Q: What is the target?

A: A DUF4384 domain-containing protein from Rhodospirillales, possibly just one domain of it. The site is mostly loops, with a few strand residues.

Q: The target sequence is: MIPAHRVPPGSLVTATVDGRAVLCLKVERPGRDYINHYLVALTAGRRDLALIYIDPDTPLAVAEGAAIDLGEASGGYPDIGDAFATPSGTFLKLRDEPKAQKTFAYVDLATGLVRPRMERQAGGLVAWAVRAG

The starting design, a 76-residue minibinder, is: GAEEEEREFREYLREFREDLRAVIAAPGITARQLRNFMQDFRQENPELYRLYVERKITDPLAREVFRSYERALAAQ

Structure prediction before any mutation:
């Protein structure tokens, strides 16, 4: 167990979400004078995927051997929970917070960093699935 | 200044037009996917989107872009 601020963004971790152990992506959003830390509960319903704010001192367990497997890009435009390809990488479109209906976040699946804007270059939808270690 | 802001706005609108054209041309694009594209636009440009909804867009390039979106939706 190590504090969230020491877990590199993009790492997969096991955390308790709604009383259950859940495989999560560790995510960061840099602010002006600080970094906000989040989890994405990867086994939640796809349209329910969201940034879940966590305290920087929250103890996390790195999920050794877990991975997110990515397929090939194909046509389409992402909804909440879809991954999509851009020239800058593969991103996951999320609710900006668990109850958000109309505000979204875009997380780089390789780096775990939030991007402030959707890159709208046509890259297409990317199938994704989690693999436990 | 105001001149730089208008140049940046024009550049943004041209880029948005090209992005929209690419989405419309995607094989199998659906009305839902077109609306998702516009929701991302709304999040990034809430004031321009508000003017569109209120039918107050006067800029010819912006009018062209939103008409293209509406035509694409109607064709679905």
């Amino acid at each position: 167990m190590i504090p969230a601020h020491r877990v590199p963004p993009g790492s997969l971790v096991t955390a308790t979400v709604d009383g259950r152990a859940v495989l999560c992506l560790k995510v960061e959003r840099p602010g002006r004078d600080y970094i906000n830390h989040y989890l994405v509960a990867l086994t939640a319903g796809r349209r329910d995927l969201a940034l879940i704010y966590i305290d920087p001192d929250t103890p996390l367990a790195v999920a050794e051997g877990a991975a997110i497997d990515l397929g090939e890009a194909s046509g389409g435009y992402p909804d909440i929970g879809d991954a999509f390809a851009t020239p800058s990488g593969t991103f996951l479109k999320l609710r900006d917070e668990p109850k958000a209906q109309k505000t979204f976040a875009y997380v780089d699946l390789a780096t775990g960093l939030v991007r402030p804007r959707m890159e709208r270059q046509a890259g297409g939808l990317v199938a994704w699935a989690v693999r436990a270690g | 200044g105001a001149e730089e802001e208008e140049r940046e706005f024009r550049e943004y609108l041209r880029e948005f037009r090209e992005d929209l054209r690419a989405v419309i041309a995607a094989p199998g694009i659906t009305a839902r996917q077109l609306r998702n594209f516009m929701q991302d636009f709304r999040q990034e440009n809430p004031e321009l989107y508000r003017l569109y909804v209120e039918r107050k867009i006067t800029d010819p390039l912006a009018r062209e872009v939103f008409r293209s979106y509406e035509r694409a939706l109607a064709a679905q």

How should I read the trials?

A: Structures and outcomes alike come from prediction, with nothing measured in an assay. Each trial mutates the reference, the best design so far, and is compared with it. Mutated residues are the binder's; the partners they contact are the target's.

Q: Gln33 and Phe37, in the binder's second helix, pack on the target's Tyr77, and Gln33 also on Gly76. Do Q33R and F37L compromise recognition?

A: Yes, predicted recognition suffers badly, with no reliable placement of the binder. Either mutation could disturb the fit around Tyr77.

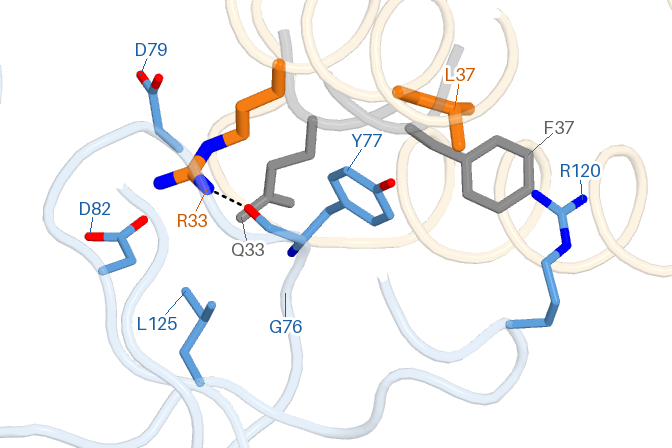
Q33R and F37L near the target's Gly76 and Tyr77, with old side chains gray, new ones orange and target residues blue. Only one of the repeated predictions is pictured each time, with dashes for its possible hydrogen bonds; the description keeps to bonds found in a majority of the models.

Q: Tyr12 in the first helix has no lasting contact, while Asn36 in the second lies against Tyr77 and Asp79. Do Y12F and N36E impair binding?

A: Yes, predicted binding is severely impaired, and the complex becomes uncertain. Glu36 may repel Asp79, though Y12F could contribute.

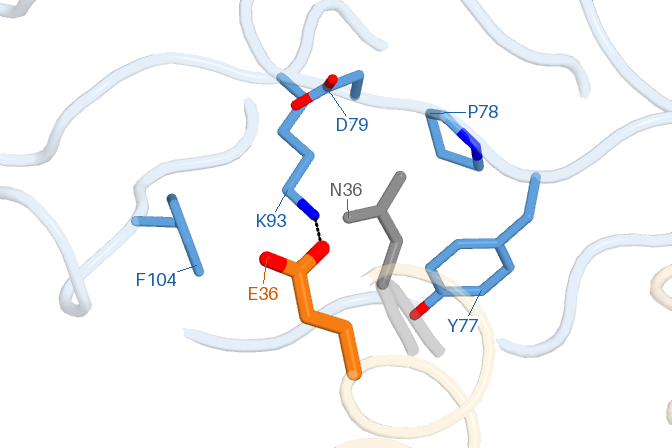
N36E beside the target's Tyr77 and Asp79.

Q: Asp40, in the second helix, hydrogen-bonds to Tyr77 and Tyr106, touches Met118 and forms a salt bridge with Lys93. How does D40N, with Q33P at the Gly76 and Tyr77 contact, affect the bound state?

A: The modelled bound state is greatly destabilised, with no clear arrangement. Asparagine lacks the charge for the salt bridge, and proline may disrupt the helix.

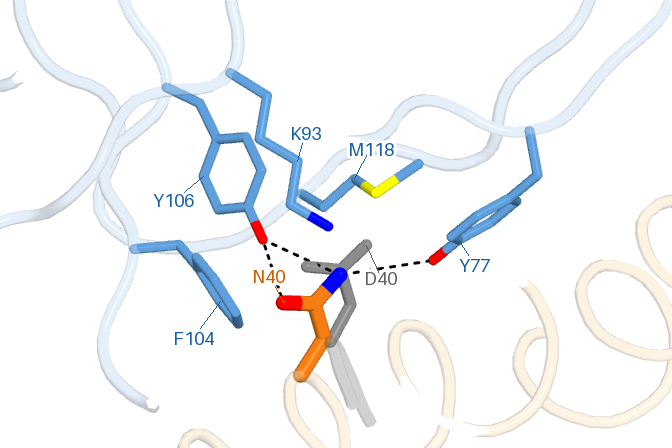
D40N among the target's Tyr77, Lys93 and Tyr106.

Q: Val23 in the first helix touches Tyr77; Ala26 in the following loop has no steady partner. How do V23L and A26E change binding?

A: They boost predicted binding, and both enter the reference. Leu23 still meets Tyr77, while Glu26 rests on Gly75 and hydrogen-bonds to the Gly76 backbone. Glycines leave their backbone accessible, which probably suits a long polar side chain.

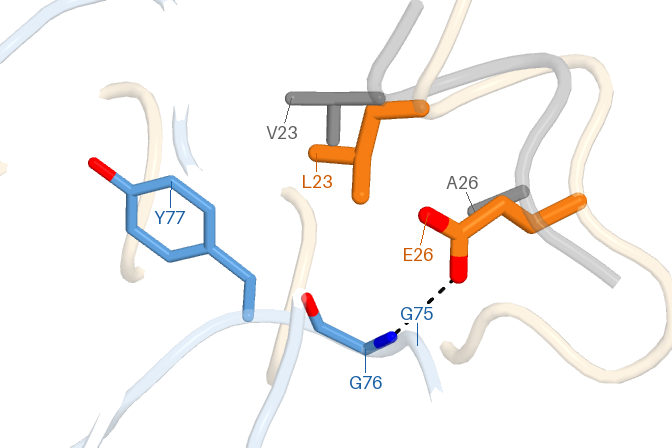
V23L and A26E by the target's Gly75, Gly76 and Tyr77.

Q: Arg42, in the second helix, packs on Lys102 and hydrogen-bonds to its backbone, although both are positive. Is binding diminished in the R42E variant?

A: Yes, predicted binding falls sharply. Glu42 only grazes Lys102, and a new bond from the binder's Gln43 to the Pro116 backbone does not compensate. Glutamate cannot donate arginine's hydrogen bond, which apparently matters more than complementary charge.

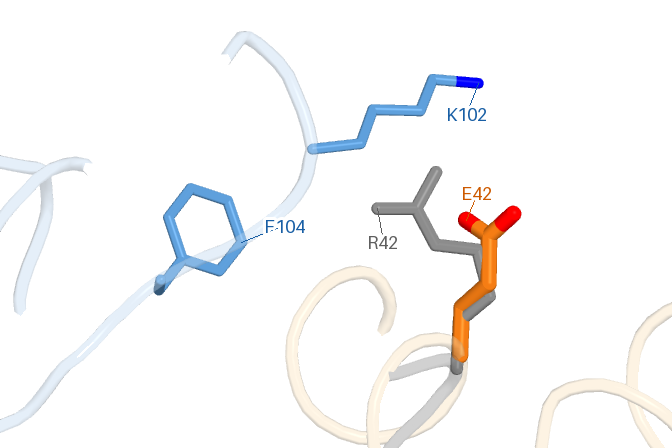
R42E near the target's Lys102 and Phe104.

Q: In that helix, Gln39 touches Phe104. Gln43 packs on Thr103 and Phe104 and hydrogen-bonds to Tyr106 and the Phe104 backbone. Do Q39I and Q43M weaken the interaction?

A: Yes, the computed interaction is far weaker, with no dependable binding position. Methionine probably cannot replace Gln43's hydrogen bonds, though Ile39 may share the blame.

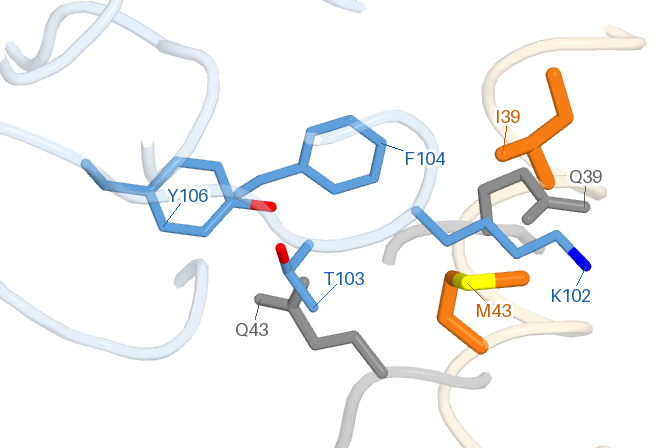
Q39I and Q43M facing the target's Phe104 and Tyr106.

Q: In the first helix, Glu15 touches Arg120 and Leu23 touches Tyr77. Do E15I and L23F compromise recognition?

A: Yes, heavily, and the prediction settles on no trustworthy complex. Isoleucine removes a negative charge near Arg120, and phenylalanine may crowd Tyr77.

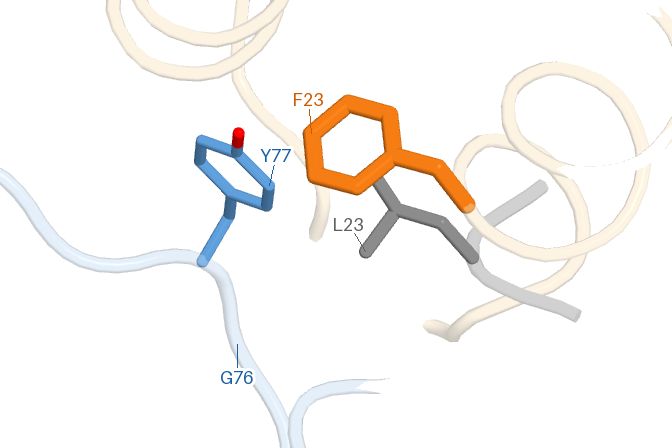
L23F beside the target's Gly76 and Tyr77.

Q: Gln33 contacts Gly76 and Tyr77, and Asn36 contacts Tyr77 and Asp79. Do Q33F and N36Y impair binding?

A: Yes, predicted binding is far poorer, and the binder's placement is unclear. Two aromatic rings may be too bulky against this target loop.

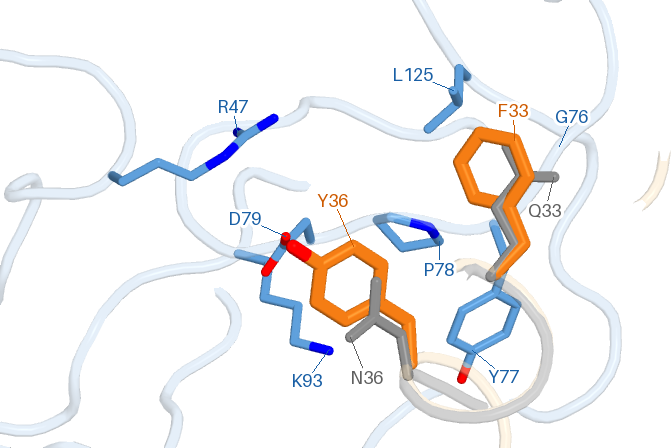
Q33F and N36Y, laid onto the earlier design's pose, near the target's Gly76, Tyr77 and Asp79.

Q: Glu26 reaches from its loop to Gly75 and the Gly76 backbone. What does E26S do to the bound state?

A: The modelled bound state is destabilised. Ser26 holds no lasting contact, probably because it is too short. This single mutation suggests that Glu26 contributes in its own right.

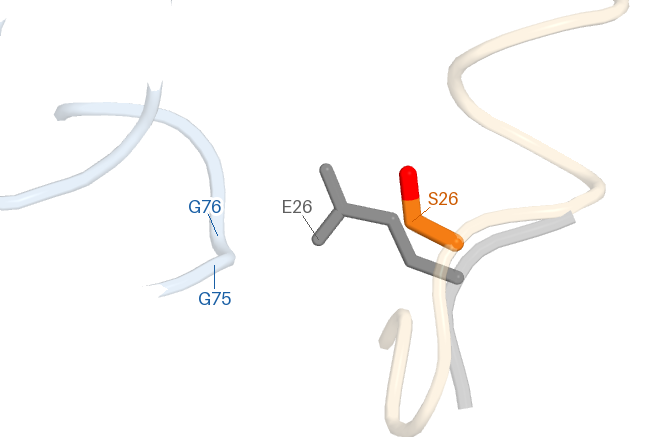
E26S opposite the target's Gly75 and Gly76.

Q: Asp19 in the first helix rests against Arg120, and Phe37 against Tyr77. How do D19Y and F37W change binding?

A: They erode predicted binding. Tyr19 spreads across Tyr77, Arg120, Gln121 and Ala122, and Trp37 still meets Tyr77. The wider contact does not explain the decline; losing a negative charge near Arg120 might.

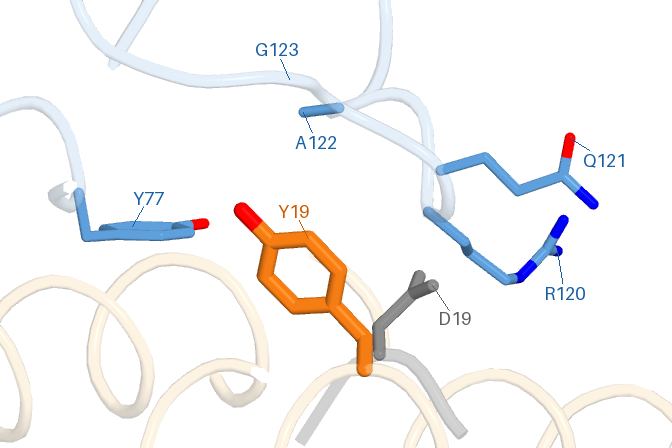
D19Y by the target's Tyr77, Arg120, Gln121 and Ala122.

Q: Gln43 hydrogen-bonds to Tyr106 and the Phe104 backbone, and its neighbour Glu44 lies on Arg117. Is binding diminished with Q43L and E44K?

A: Yes, drastically in the prediction, which leaves the complex unresolved. Leucine's side chain cannot hydrogen-bond, and Lys44 may repel Arg117.

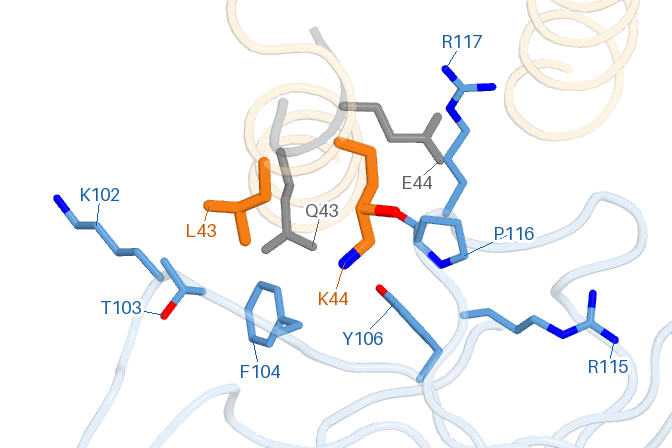
Q43L and E44K near the target's Phe104, Tyr106 and Arg117.

Q: Gln39 lies against Phe104. Does Q39D weaken the interaction?

A: No, the predicted interaction tightens, and Q39D is carried forward. Asp39 keeps the Phe104 contact and adds a salt bridge with Lys102. That pairing seems to outweigh the loss of the hydrogen bond from the binder's Gln43 to Tyr106.

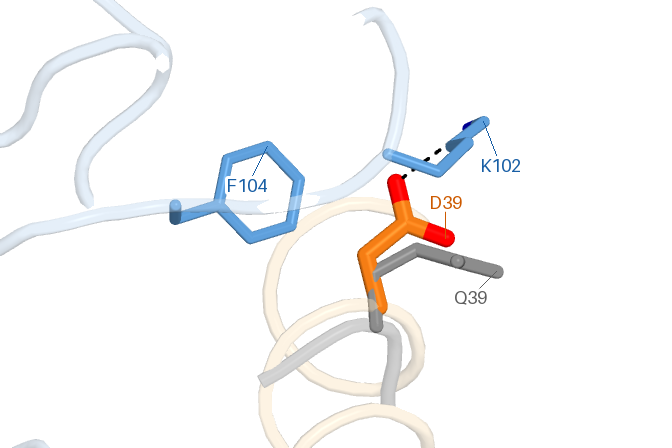
Q39D beside the target's Lys102 and Phe104.

Q: Arg32, in the second helix, forms a salt bridge with Asp79 but sits near the target's positive Arg47. Phe37 packs on Tyr77. Do R32K and F37N compromise recognition?

A: No, predicted recognition improves, and both join the reference. Lys32 keeps the salt bridge without the close approach to Arg47, and Asn37 still touches Tyr77. Reduced repulsion is plausible, but neither mutation is isolated.

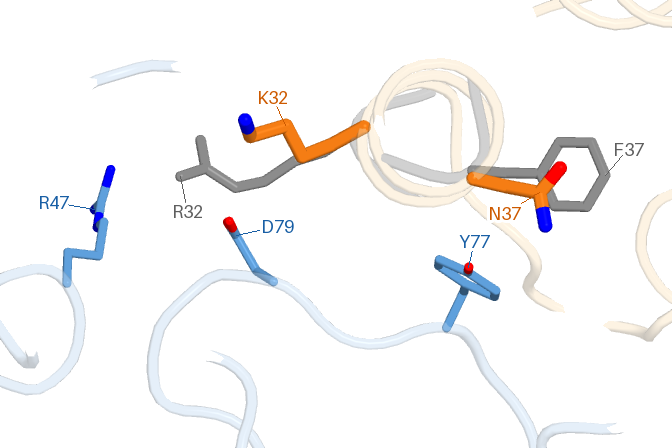
R32K and F37N with the target's Arg47, Tyr77 and Asp79.

Q: Glu15 now forms a salt bridge with Arg120, and Gln43 still bonds to the Phe104 backbone. Do E15A and Q43E impair binding?

A: Yes, predicted binding drops steeply. Ala15 touches Arg120 without a salt bridge, Glu43 merely brushes Lys102, and the binder's Asp39 loses both Lys102 and Phe104. Removing glutamine's hydrogen-bond donor may loosen that whole patch, though E15A could also matter.

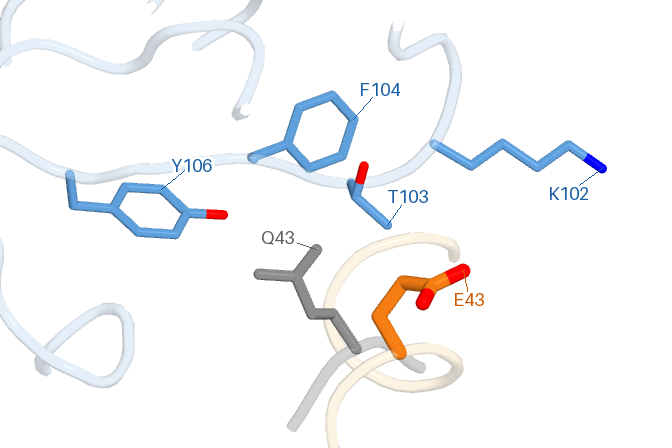
Q43E near the target's Lys102 and Phe104.

Q: Tyr12 only skims Arg120, while Gln43 packs on Phe104 and bonds to its backbone. How do Y12F and Q43R affect the bound state?

A: The modelled bound state is strongly destabilised, its geometry uncertain. Arginine can donate hydrogen bonds but may be too long here. Y12F's share is unknown.

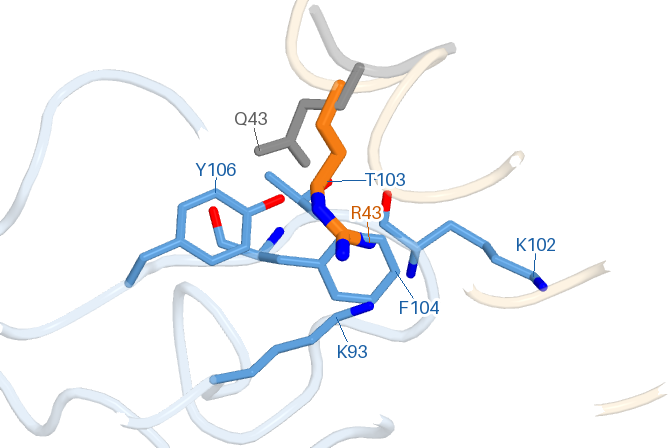
Q43R, laid onto the earlier design's pose, by the target's Lys102, Phe104 and Tyr106.

Q: Asn37 touches Tyr77, and Asp40 engages Tyr77, Lys93, Tyr106 and Met118. How do N37F and D40P change binding?

A: They severely erode predicted binding, leaving no convincing complex. Earlier references accommodate Phe37, so proline is the likelier cause: it removes Asp40's polar contacts and may kink the helix.

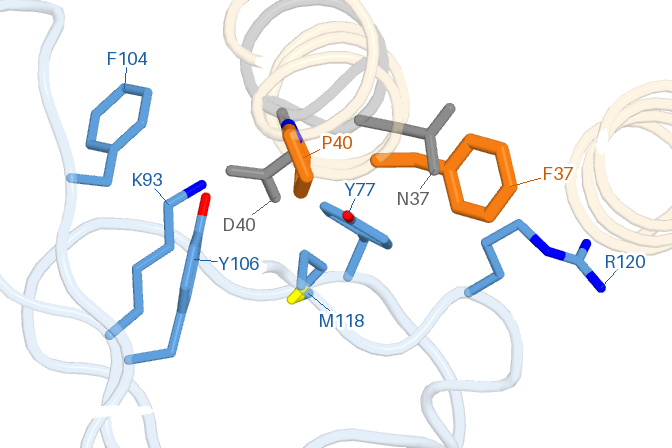
N37F and D40P, laid onto the earlier design's pose, near the target's Tyr77, Lys93 and Tyr106.

Q: Asp19 forms a salt bridge with Arg120, and Leu23 packs on Tyr77. Is binding diminished with D19N and L23E?

A: Yes, predicted binding is greatly diminished, with no settled placement. Asparagine gives up the charge pairing, and glutamate probably suits the tyrosine ring less than leucine does.

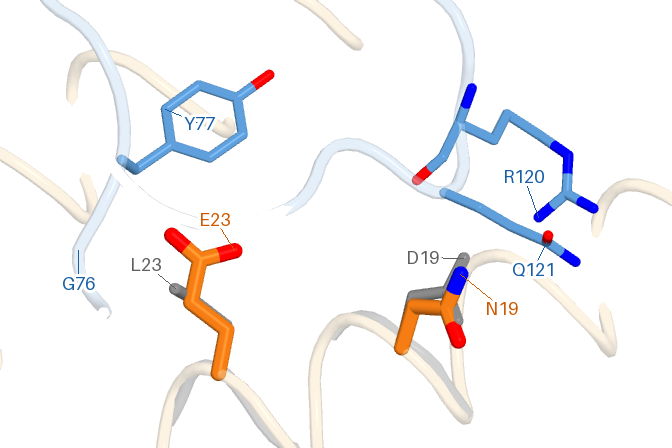
D19N and L23E, laid onto the earlier design's pose, beside the target's Tyr77 and Arg120.

Q: Phe16 in the first helix hardly reaches Arg120; Glu26 contacts Gly75 and bonds to the Gly76 backbone. Do F16L and E26D weaken the interaction?

A: Yes, the computed interaction weakens greatly, and no reliable complex emerges. Aspartate keeps the charge but may fall short of Gly76, while Leu16 could alter the binder's own packing.

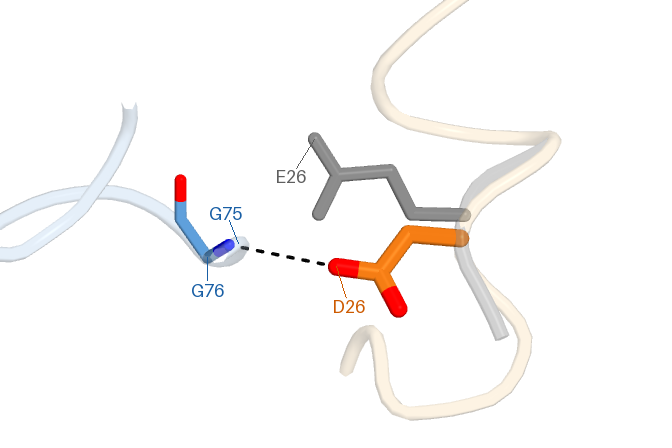
E26D opposite the target's Gly75 and Gly76.

Q: Which design is best overall?

A: The one carrying V23L, A26E, R32K, F37N and Q39D. It is predicted to bind far better than the start, with a confidently modelled interface.

Its sequence is: GAEEEEREFREYLREFREDLRALIAEPGITAKQLRNNMDDFRQENPELYRLYVERKITDPLAREVFRSYERALAAQ

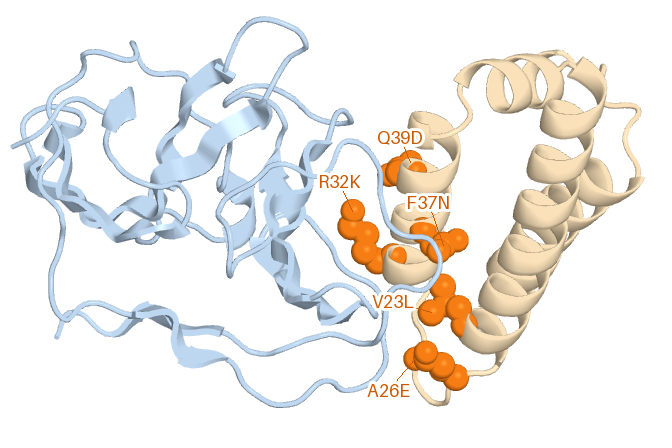
The whole final complex, target pale blue and binder pale orange, with side chains that differ from the start as orange spheres.

Q: What does this target want from a binder?

A: The predictions favor a largely polar second helix. Asp40 sits among the target's Tyr77, Lys93 and Tyr106, while Arg42 and Gln43 hydrogen-bond to the backbone of the target's Lys102 and Phe104. Around the target's Tyr77, they favor modest side chains: Leu23, Gln33, Asn36 and Asn37. The binder's loop benefits from Glu26, long enough to reach the target's Gly76.

They also favor paired charges: the binder's Glu15 and Asp19 with Arg120, Lys32 with Asp79, and Asp39 with Lys102, plus Glu44 beside Arg117.

They disfavor helix prolines, extra aromatic bulk near Tyr77, a shorter residue 26 and any of the tested replacements for Gln43, although most of that evidence comes from paired mutations. Nor does opposite charge suffice: near the target's Lys102, acid is favored at binder position 39 but not at 42, where it costs a backbone hydrogen bond.